Antibody Fv design against ribosomal protein uS17c

The site on small ribosomal subunit protein uS17c, from Ochrophyta, poses a problem of mixed chemistry. Its strands and loops set valines and isoleucines, which are costly to leave in water, among charged and polar groups, which are costly to bury without a partner. Nothing here is measured: all structures and effects are predictions.

Target: MAKKQRIGVVVSDKAEKTVTVAIKIRYQHPKYLKTLTKIKKYLVHDENSSSKIGDIILIEETAPISKRKYWKIKEIISIYQELK

Starting Fv: VH: EVKLEESGGGLVQPGRSMKLSCVASGFDFNNKVMNWVRQSPEKGLEWIAQIVKIKSVVETYYSDSVKGRFTISRDDSKSSVYLQMKNLRSEDMGIYYCTWAYKNEENWGQGTSVTVSS VL: DVVMTQTPLSLPVSLGDQASISCRSSQSSENLDGVVYLHWYLQKPGQSPKLLIHRISNRASGVPDRFSGSGSGTDFTLKISRVEAEDLGVYFCSQHYMAEQTFGGGTKLELK

Predicted complex (target, then binder):
Amino acid sequence: MAKKQRIGVVVSDKAEKTVTVAIKIRYQHPKYLKTLTKIKKYLVHDENSSSKIGDIILIEETAPISKRKYWKIKEIISIYQELK
Amino acid sequence: EVKLEESGGGLVQPGRSMKLSCVASGFDFNNKVMNWVRQSPEKGLEWIAQIVKIKSVVETYYSDSVKGRFTISRDDSKSSVYLQMKNLRSEDMGIYYCTWAYKNEENWGQGTSVTVSS
Amino acid sequence: DVVMTQTPLSLPVSLGDQASISCRSSQSSENLDGVVYLHWYLQKPGQSPKLLIHRISNRASGVPDRFSGSGSGTDFTLKISRVEAEDLGVYFCSQHYMAEQTFGGGTKLELK
Repeated sequence: MAKKQRIGVVVSDKAEKTVTVAIKIRYQHPKYLKTLTKIKKYLVHDENSSSKIGDIILIEETAPISKRKYWKIKEIISIYQELK
Repeated sequence: EVKLEESGGGLVQPGRSMKLSCVASGFDFNNKVMNWVRQSPEKGLEWIAQIVKIKSVVETYYSDSVKGRFTISRDDSKSSVYLQMKNLRSEDMGIYYCTWAYKNEENWGQGTSVTVSS
Repeated sequence: DVVMTQTPLSLPVSLGDQASISCRSSQSSENLDGVVYLHWYLQKPGQSPKLLIHRISNRASGVPDRFSGSGSGTDFTLKISRVEAEDLGVYFCSQHYMAEQTFGGGTKLELK
């Protein structure tokens, strides 16, 4: 059985080894049959603290890492980086 | 040197279709975020579509003005992004650029001109 | 719907002048992540736009330090401390919300 994968954007990185990822989800309104969108947020395990706010990431479903964390990072695209 | 080269524009009648291409070179095309943006005298710069592909997962996004008529796609083996435009209207006229952003840089092609005239 | 308003529409200058261009957003410019993706571009005649400033005040690679960006809330400014001939052209601001990007109408920087 293939593990679920999603692309989203990191919107919070304040917790240790955990980021919050926002994903835009399309659905059809059941009454008006019109395509709508909503934002869904997931807690994602970031073992190496390798992602940051604004990164576009591929996440993959996994066995629970904690009670509320069922996703891990697979790949990161960083468009913006801090320059020092 | 990063280079983006658009092609496929020209003169087209309203209601007809046209496919634009963008060929990339000088960077690793894989796992990049690509966009189409158009420019016209009447509406200025307008974002049109985005494609994100990471490994085998693809997400596409469209402005409301083109949703249902335009399709963005990519062929990584050819380092190419495409914009299939169907049911063209006069308001779709303009110069179409492909773009990508990476590590605090943003690259634009030189554009390909689309003229919609009856 | 977000509207980005630039002023002035045209800005005549002499070489060596300081120039200031305003960009105002109709709505808060913060994204879901709390970051403001407010960018500035220069388009020279016959060329595509080129990124100058990203995220309000960060110069893109190769952009001279005479270009600076500032602002907060809905009001943003691009300044050029000493205009050179290569700075002439049309300046655009933009902002991103997730995948969507909205551009201002442009400000033409031209010689008197």

Numbering is sequential along each chain. Binder residues are marked VH or VL, and the template is the best design so far.

At the start, VH CDR-H2 covers target I7 and L58, while CDR-H3 pairs its backbone with target I79. VL Y37, H39, H54 and R55 surround target Y80.

Design 1. Carrying VH V57->F / VL H39->A, the binder is predicted to bind far worse than the template. VH V57 sits against target Q5, I7 and L58, and VL H39 hydrogen-bonds to target Y80. No reliable pose emerges for the variant. Phenylalanine may crowd the first site, and alanine cannot supply the hydrogen bond at the second.

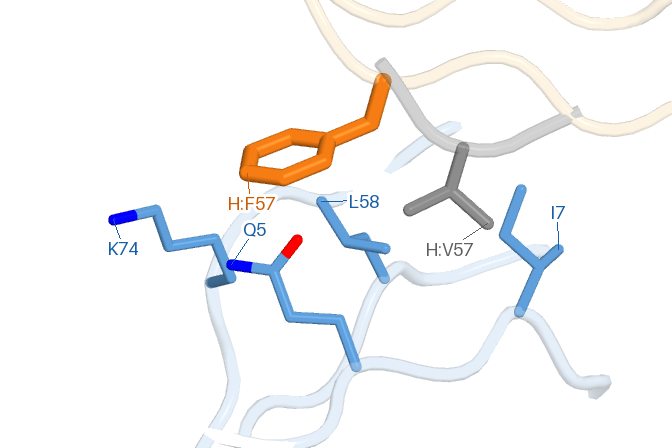
VH V57->F near target Q5, I7 and L58, with the old side chain gray, the new one orange and target residues blue. Only one of the repeated predictions is pictured each time, with dashes for its possible hydrogen bonds; the discussion ignores those that don't recur across predictions.

Design 2. Once VH N104->S / VL R55->L is introduced, the modelled interaction weakens sharply. VH N104 bonds to the backbone of target I79 and Q81 and, like VL R55, lies against target Y80. The variant has no dependable placement, perhaps because both shorter side chains withdraw support from that loop.

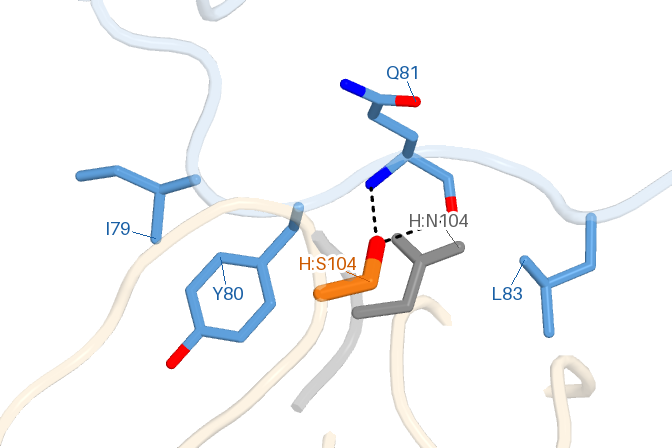
VH N104->S beside target I79, Y80 and Q81.

Design 3. VH I54->M / VL D33->W lowers the predicted affinity. VH I54 fits among target I7, I57, L58, E75 and I77, whereas methionine keeps only I7. VL 33 trades target V11 and I53 for V9, V11, A22 and I39. The pose changes, so the tryptophan's wider reach may come at the expense of the VH fit.

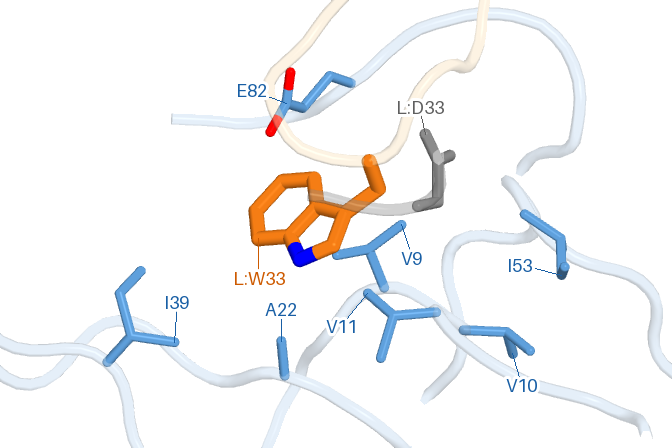
VL D33->W near target V9, V11, A22 and I39.

Design 4. Variant VH K103->N / VL M98->F has higher predicted affinity and becomes the template. VH 103 keeps its backbone bond to target I79 but leaves Q81. In CDR-L3, VL M98 only grazes target I39, while phenylalanine rests on V9 and K24. A ring covering valine and lysine's hydrocarbon stem is the likelier source of the gain.

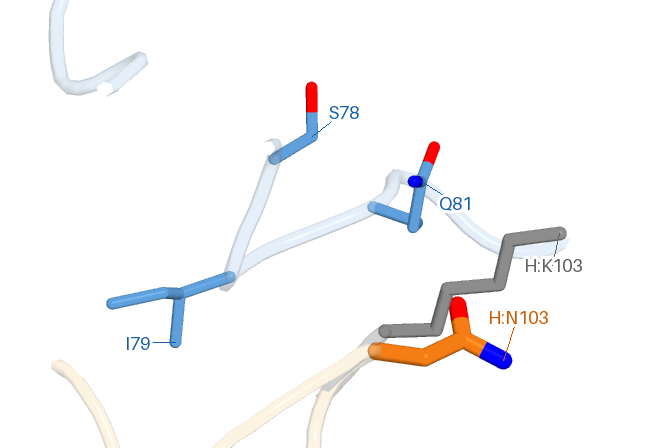
VH K103->N beside target S78, I79 and Q81.

Design 5. With VL V35->I / Y37->H / H54->D, the binder is expected to bind worse than the template. VL I35 makes firmer contact with target I53, VL H37 and D54 still touch target Y80, and new hydrogen bonds reach the target backbone at S78 and Q81. These contacts do not explain the loss, though smaller, more polar neighbours may suit the tyrosine ring less well.

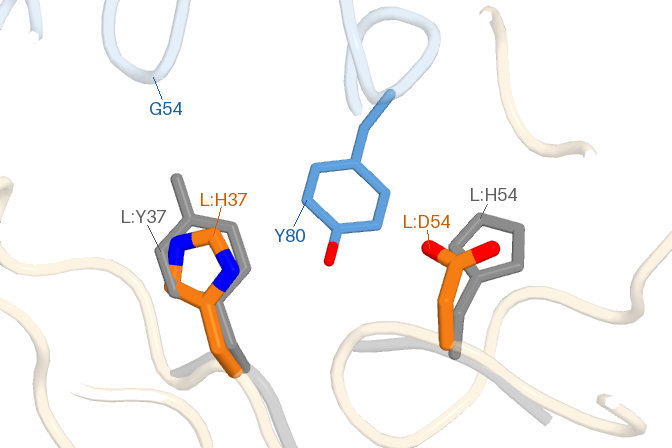
VL Y37->H / H54->D near target G54 and Y80.

Design 6. Once VH K32->F / N103->K is introduced, the predicted interaction strengthens, giving a new template. The restored VH K103 pairs with the backbone of target S78 and I79 and regains Q81. VH 32 only brushes target I77 before and after. However, VH V33 now meets target I56 and I77, and VH A101 meets I79, while VH K55 leaves target L58. The loops may be settling more closely on the isoleucines.

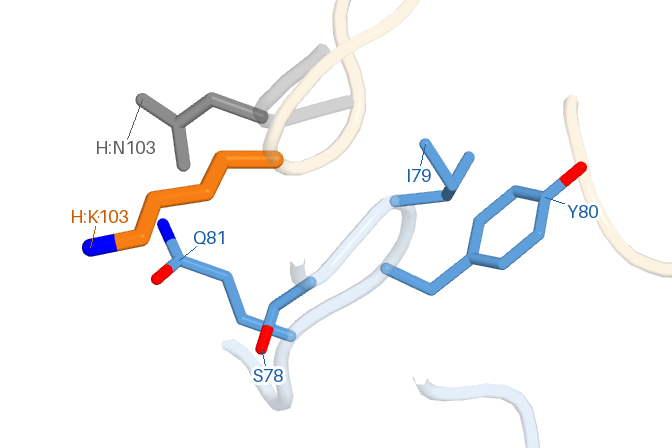
VH N103->K along target S78, I79 and Q81.

Design 7. VH Y102->H / VH N104->Y / VL F98->Y severely compromises the computed affinity. VH Y104 extends to target E82, and VL Y98 adds hydrogen bonds to the target backbone at A22 and K24. Yet VH 102 loosens its hold on target I77, and VH V33 and A101 lose their isoleucine contacts. The added polar bonds apparently cannot replace that hydrophobic packing.

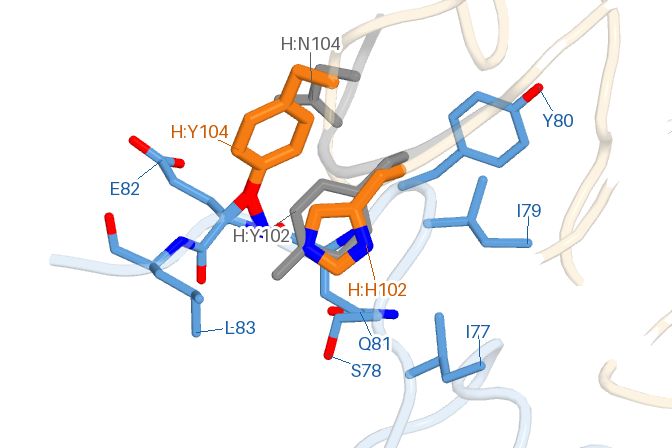
VH N104->Y / Y102->H along target I77 to L83.

Design 8. Variant VH K55->R / A101->S shows similar predicted affinity, and the template stays. Arginine keeps the lysine's salt bridge to target E75 but brings its positive charge near target K74. Serine touches target I79 as alanine does. Both mutations largely preserve the existing chemistry.

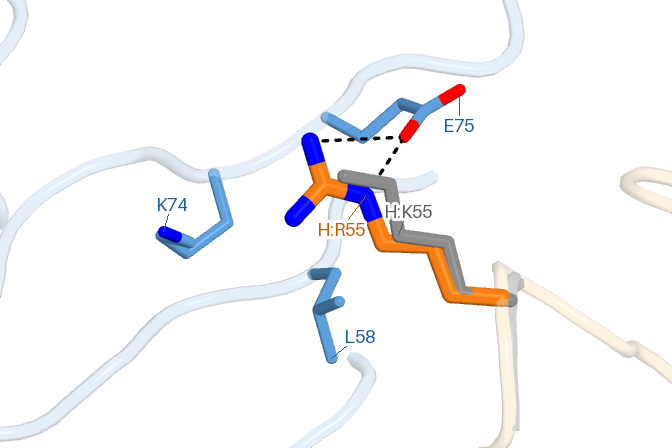
VH K55->R near target K74 and E75.

Design 9. Carrying VH F32->Y / VL L38->R / VL F98->L, the binder is predicted to bind like the template and is not kept. VH 32 remains marginal to target I77, and VL 38 has no lasting target contact. VL L98 retains target V9 and exchanges A22 and K24 for I39. Elsewhere, changes may cancel: VH E106 gains a hydrogen bond to target Y80, while the salt bridge to E75 and packing on V11 disappear.

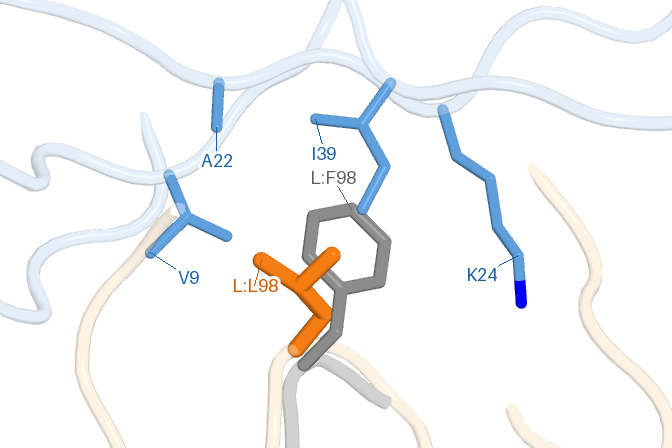
VL F98->L near target V9, A22, K24 and I39.

Design 10. Once VH A101->S / VL V35->P / VL F98->Y is introduced, the modelled interaction strengthens, and this design becomes the template. VL V35 scarcely reaches target I53, but proline nestles against V9, V11 and I53. VL Y98 adds target I39 to V9, A22 and K24, and VH S101 stays on target I79. VL D33 gains a salt bridge to target K41 as VH K55 loses its bridge to E75. Fuller coverage of the hydrophobic strands plausibly explains the gain.

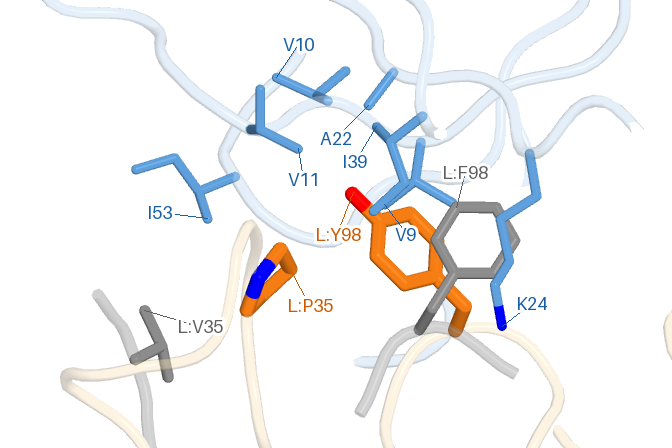
VL F98->Y / V35->P against target V9, V11, A22, K24, I39 and I53.

Design 11. VH K103->R / VL Y98->F conserves the predicted affinity, leaving the template in place. VH R103 keeps the backbone bonds to target S78 and I79, and VL F98 covers the same residues as tyrosine. The hydroxyl therefore seems dispensable. Together with design 8, this points to VL P35 as the main contributor in design 10, although it is never tested alone.

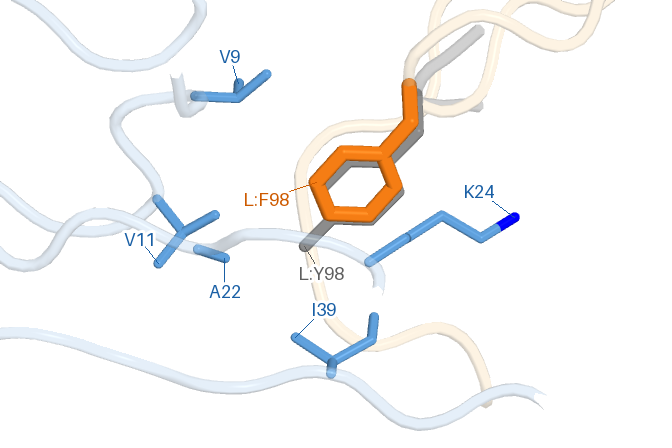
VL Y98->F against target V9, A22, K24 and I39.

Design 12. Variant VH I54->F / VL Y37->L / VL H39->F has far lower predicted affinity. In the template, VH I54 is enclosed by target I7, I56, I57, L58, E75 and I77, while both VL residues hold target Y80. The variant finds no credible pose. A ring may fit the isoleucine's niche poorly, and VL F39 cannot hydrogen-bond to the tyrosine.

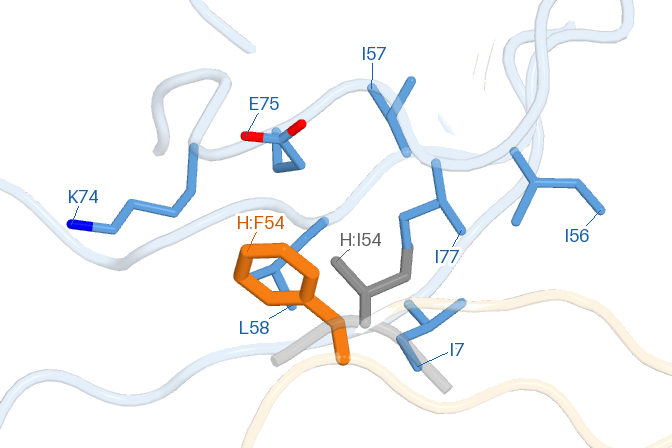
VH I54->F among target I7, I56, L58, E75 and I77.

Design 13. With VH K55->N / VL R55->D / VL E100->G, the binder is expected to bind much worse than the template. VH 55 leaves target E75, and VL 100 loses its salt bridge to target K24. VL R55 lies on target Y80 and pairs with E82, whereas aspartate only skims Q28. The pose shifts and CDR-H3 loses contacts with target I77 and I79, plausibly because the charge complementarity is gone.

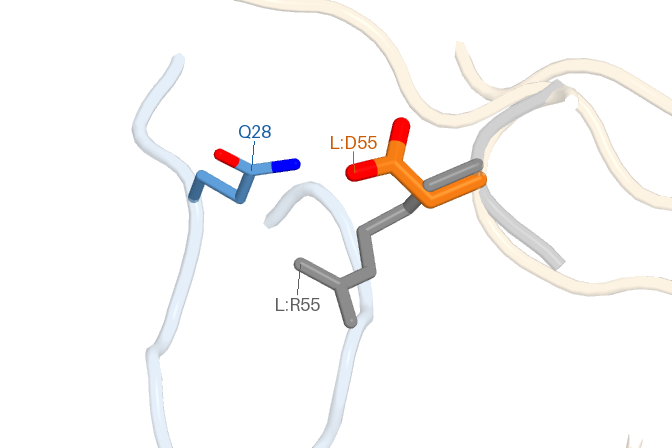
VL R55->D near target Q28, with the old binder laid onto the new pose.

Design 14. Once VH K53->L / VL P35->I / VL R55->Y is introduced, the computed interaction weakens greatly. VH K53 is peripheral to target I77, but the VL mutations replace the proline on target V9, V11 and I53 and the arginine paired with E82. No trustworthy pose results, so blaming the VL changes is only an inference.

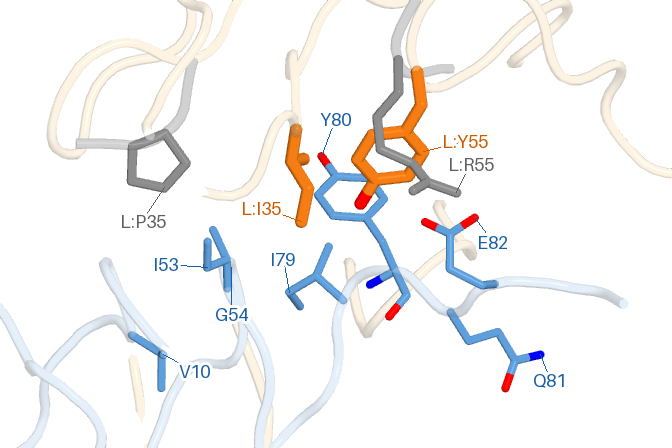
VL P35->I / R55->Y near target I53, Y80 and E82, with the variant laid onto the earlier design's pose.

Design 15. VL Y97->D / E100->D cuts the predicted affinity heavily. VL Y97 hardly meets target I39, and its replacement joins VL D100 in forming salt bridges to target K24, previously paired with VL E100. VL D33 also leaves target I39. The contacts do not account for so large a loss, though neighbouring carboxylates may repel each other.

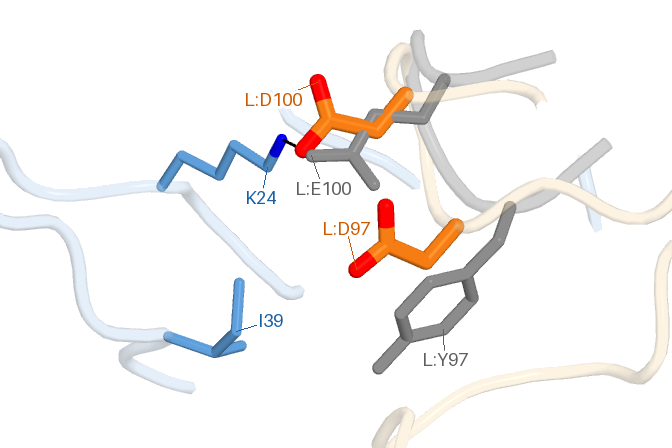
VL E100->D / Y97->D near target K24 and I39.

Design 16. Variant VL Y37->R / Y98->W has much lower predicted affinity. VL W98 adds target I23 to the tyrosine's contacts, but VL R37 abandons target Y80 and only grazes G54. VH K103 and N104 lose their backbone bonds to target I79. Disruption of this loop probably outweighs the extra packing.

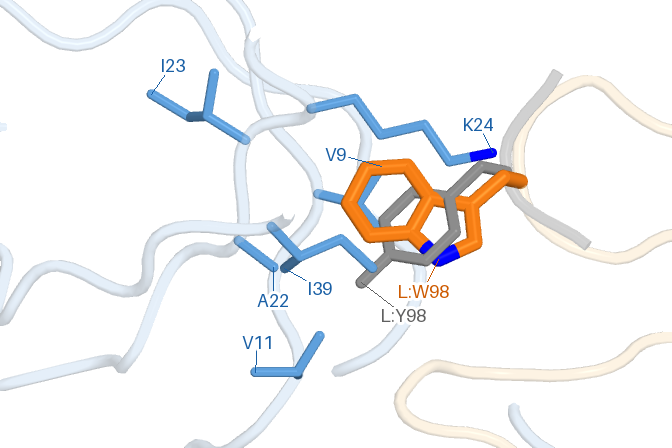
VL Y98->W against target V9, A22, I23, K24 and I39.

The best overall is design 10, with a confidently modelled interface and far better predicted binding than the start. It carries VH K32->F / VH A101->S / VL V35->P / VL M98->Y.

Final Fv: VH: EVKLEESGGGLVQPGRSMKLSCVASGFDFNNFVMNWVRQSPEKGLEWIAQIVKIKSVVETYYSDSVKGRFTISRDDSKSSVYLQMKNLRSEDMGIYYCTWSYKNEENWGQGTSVTVSS VL: DVVMTQTPLSLPVSLGDQASISCRSSQSSENLDGPVYLHWYLQKPGQSPKLLIHRISNRASGVPDRFSGSGSGTDFTLKISRVEAEDLGVYFCSQHYYAEQTFGGGTKLELK

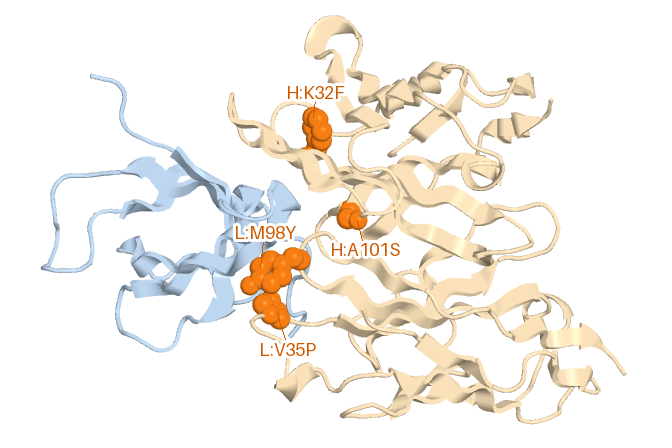
The final complex, with the target pale blue, the binder pale orange and side chains that differ from the start as orange spheres.

The predictions favor compact, branched side chains at VH 54 and 57, over target I7 and L58. On the patch around target V9, they favor proline at VL 35 and phenylalanine or tyrosine at VL 98, where leucine also appears tolerable. CDR-H3 does best with VH Y102 on target I77 and with backbone pairing to S78 and I79, using lysine or arginine at VH 103 and asparagine at VH 104.

Target Y80 is best served by the ring of VL Y37, the hydrogen bond from VL H39 and the long side chain of VL R55, which also pairs with target E82. VL D33 and E100 supply acidic partners for target K41 and K24.

The predictions argue against aromatic bulk at VH 54 or 57, replacing the residues around target Y80, crowding acids near target K24, and adding contacts at the cost of the CDR-H3 fit. Every design changes several residues, so these preferences for individual positions remain inferences.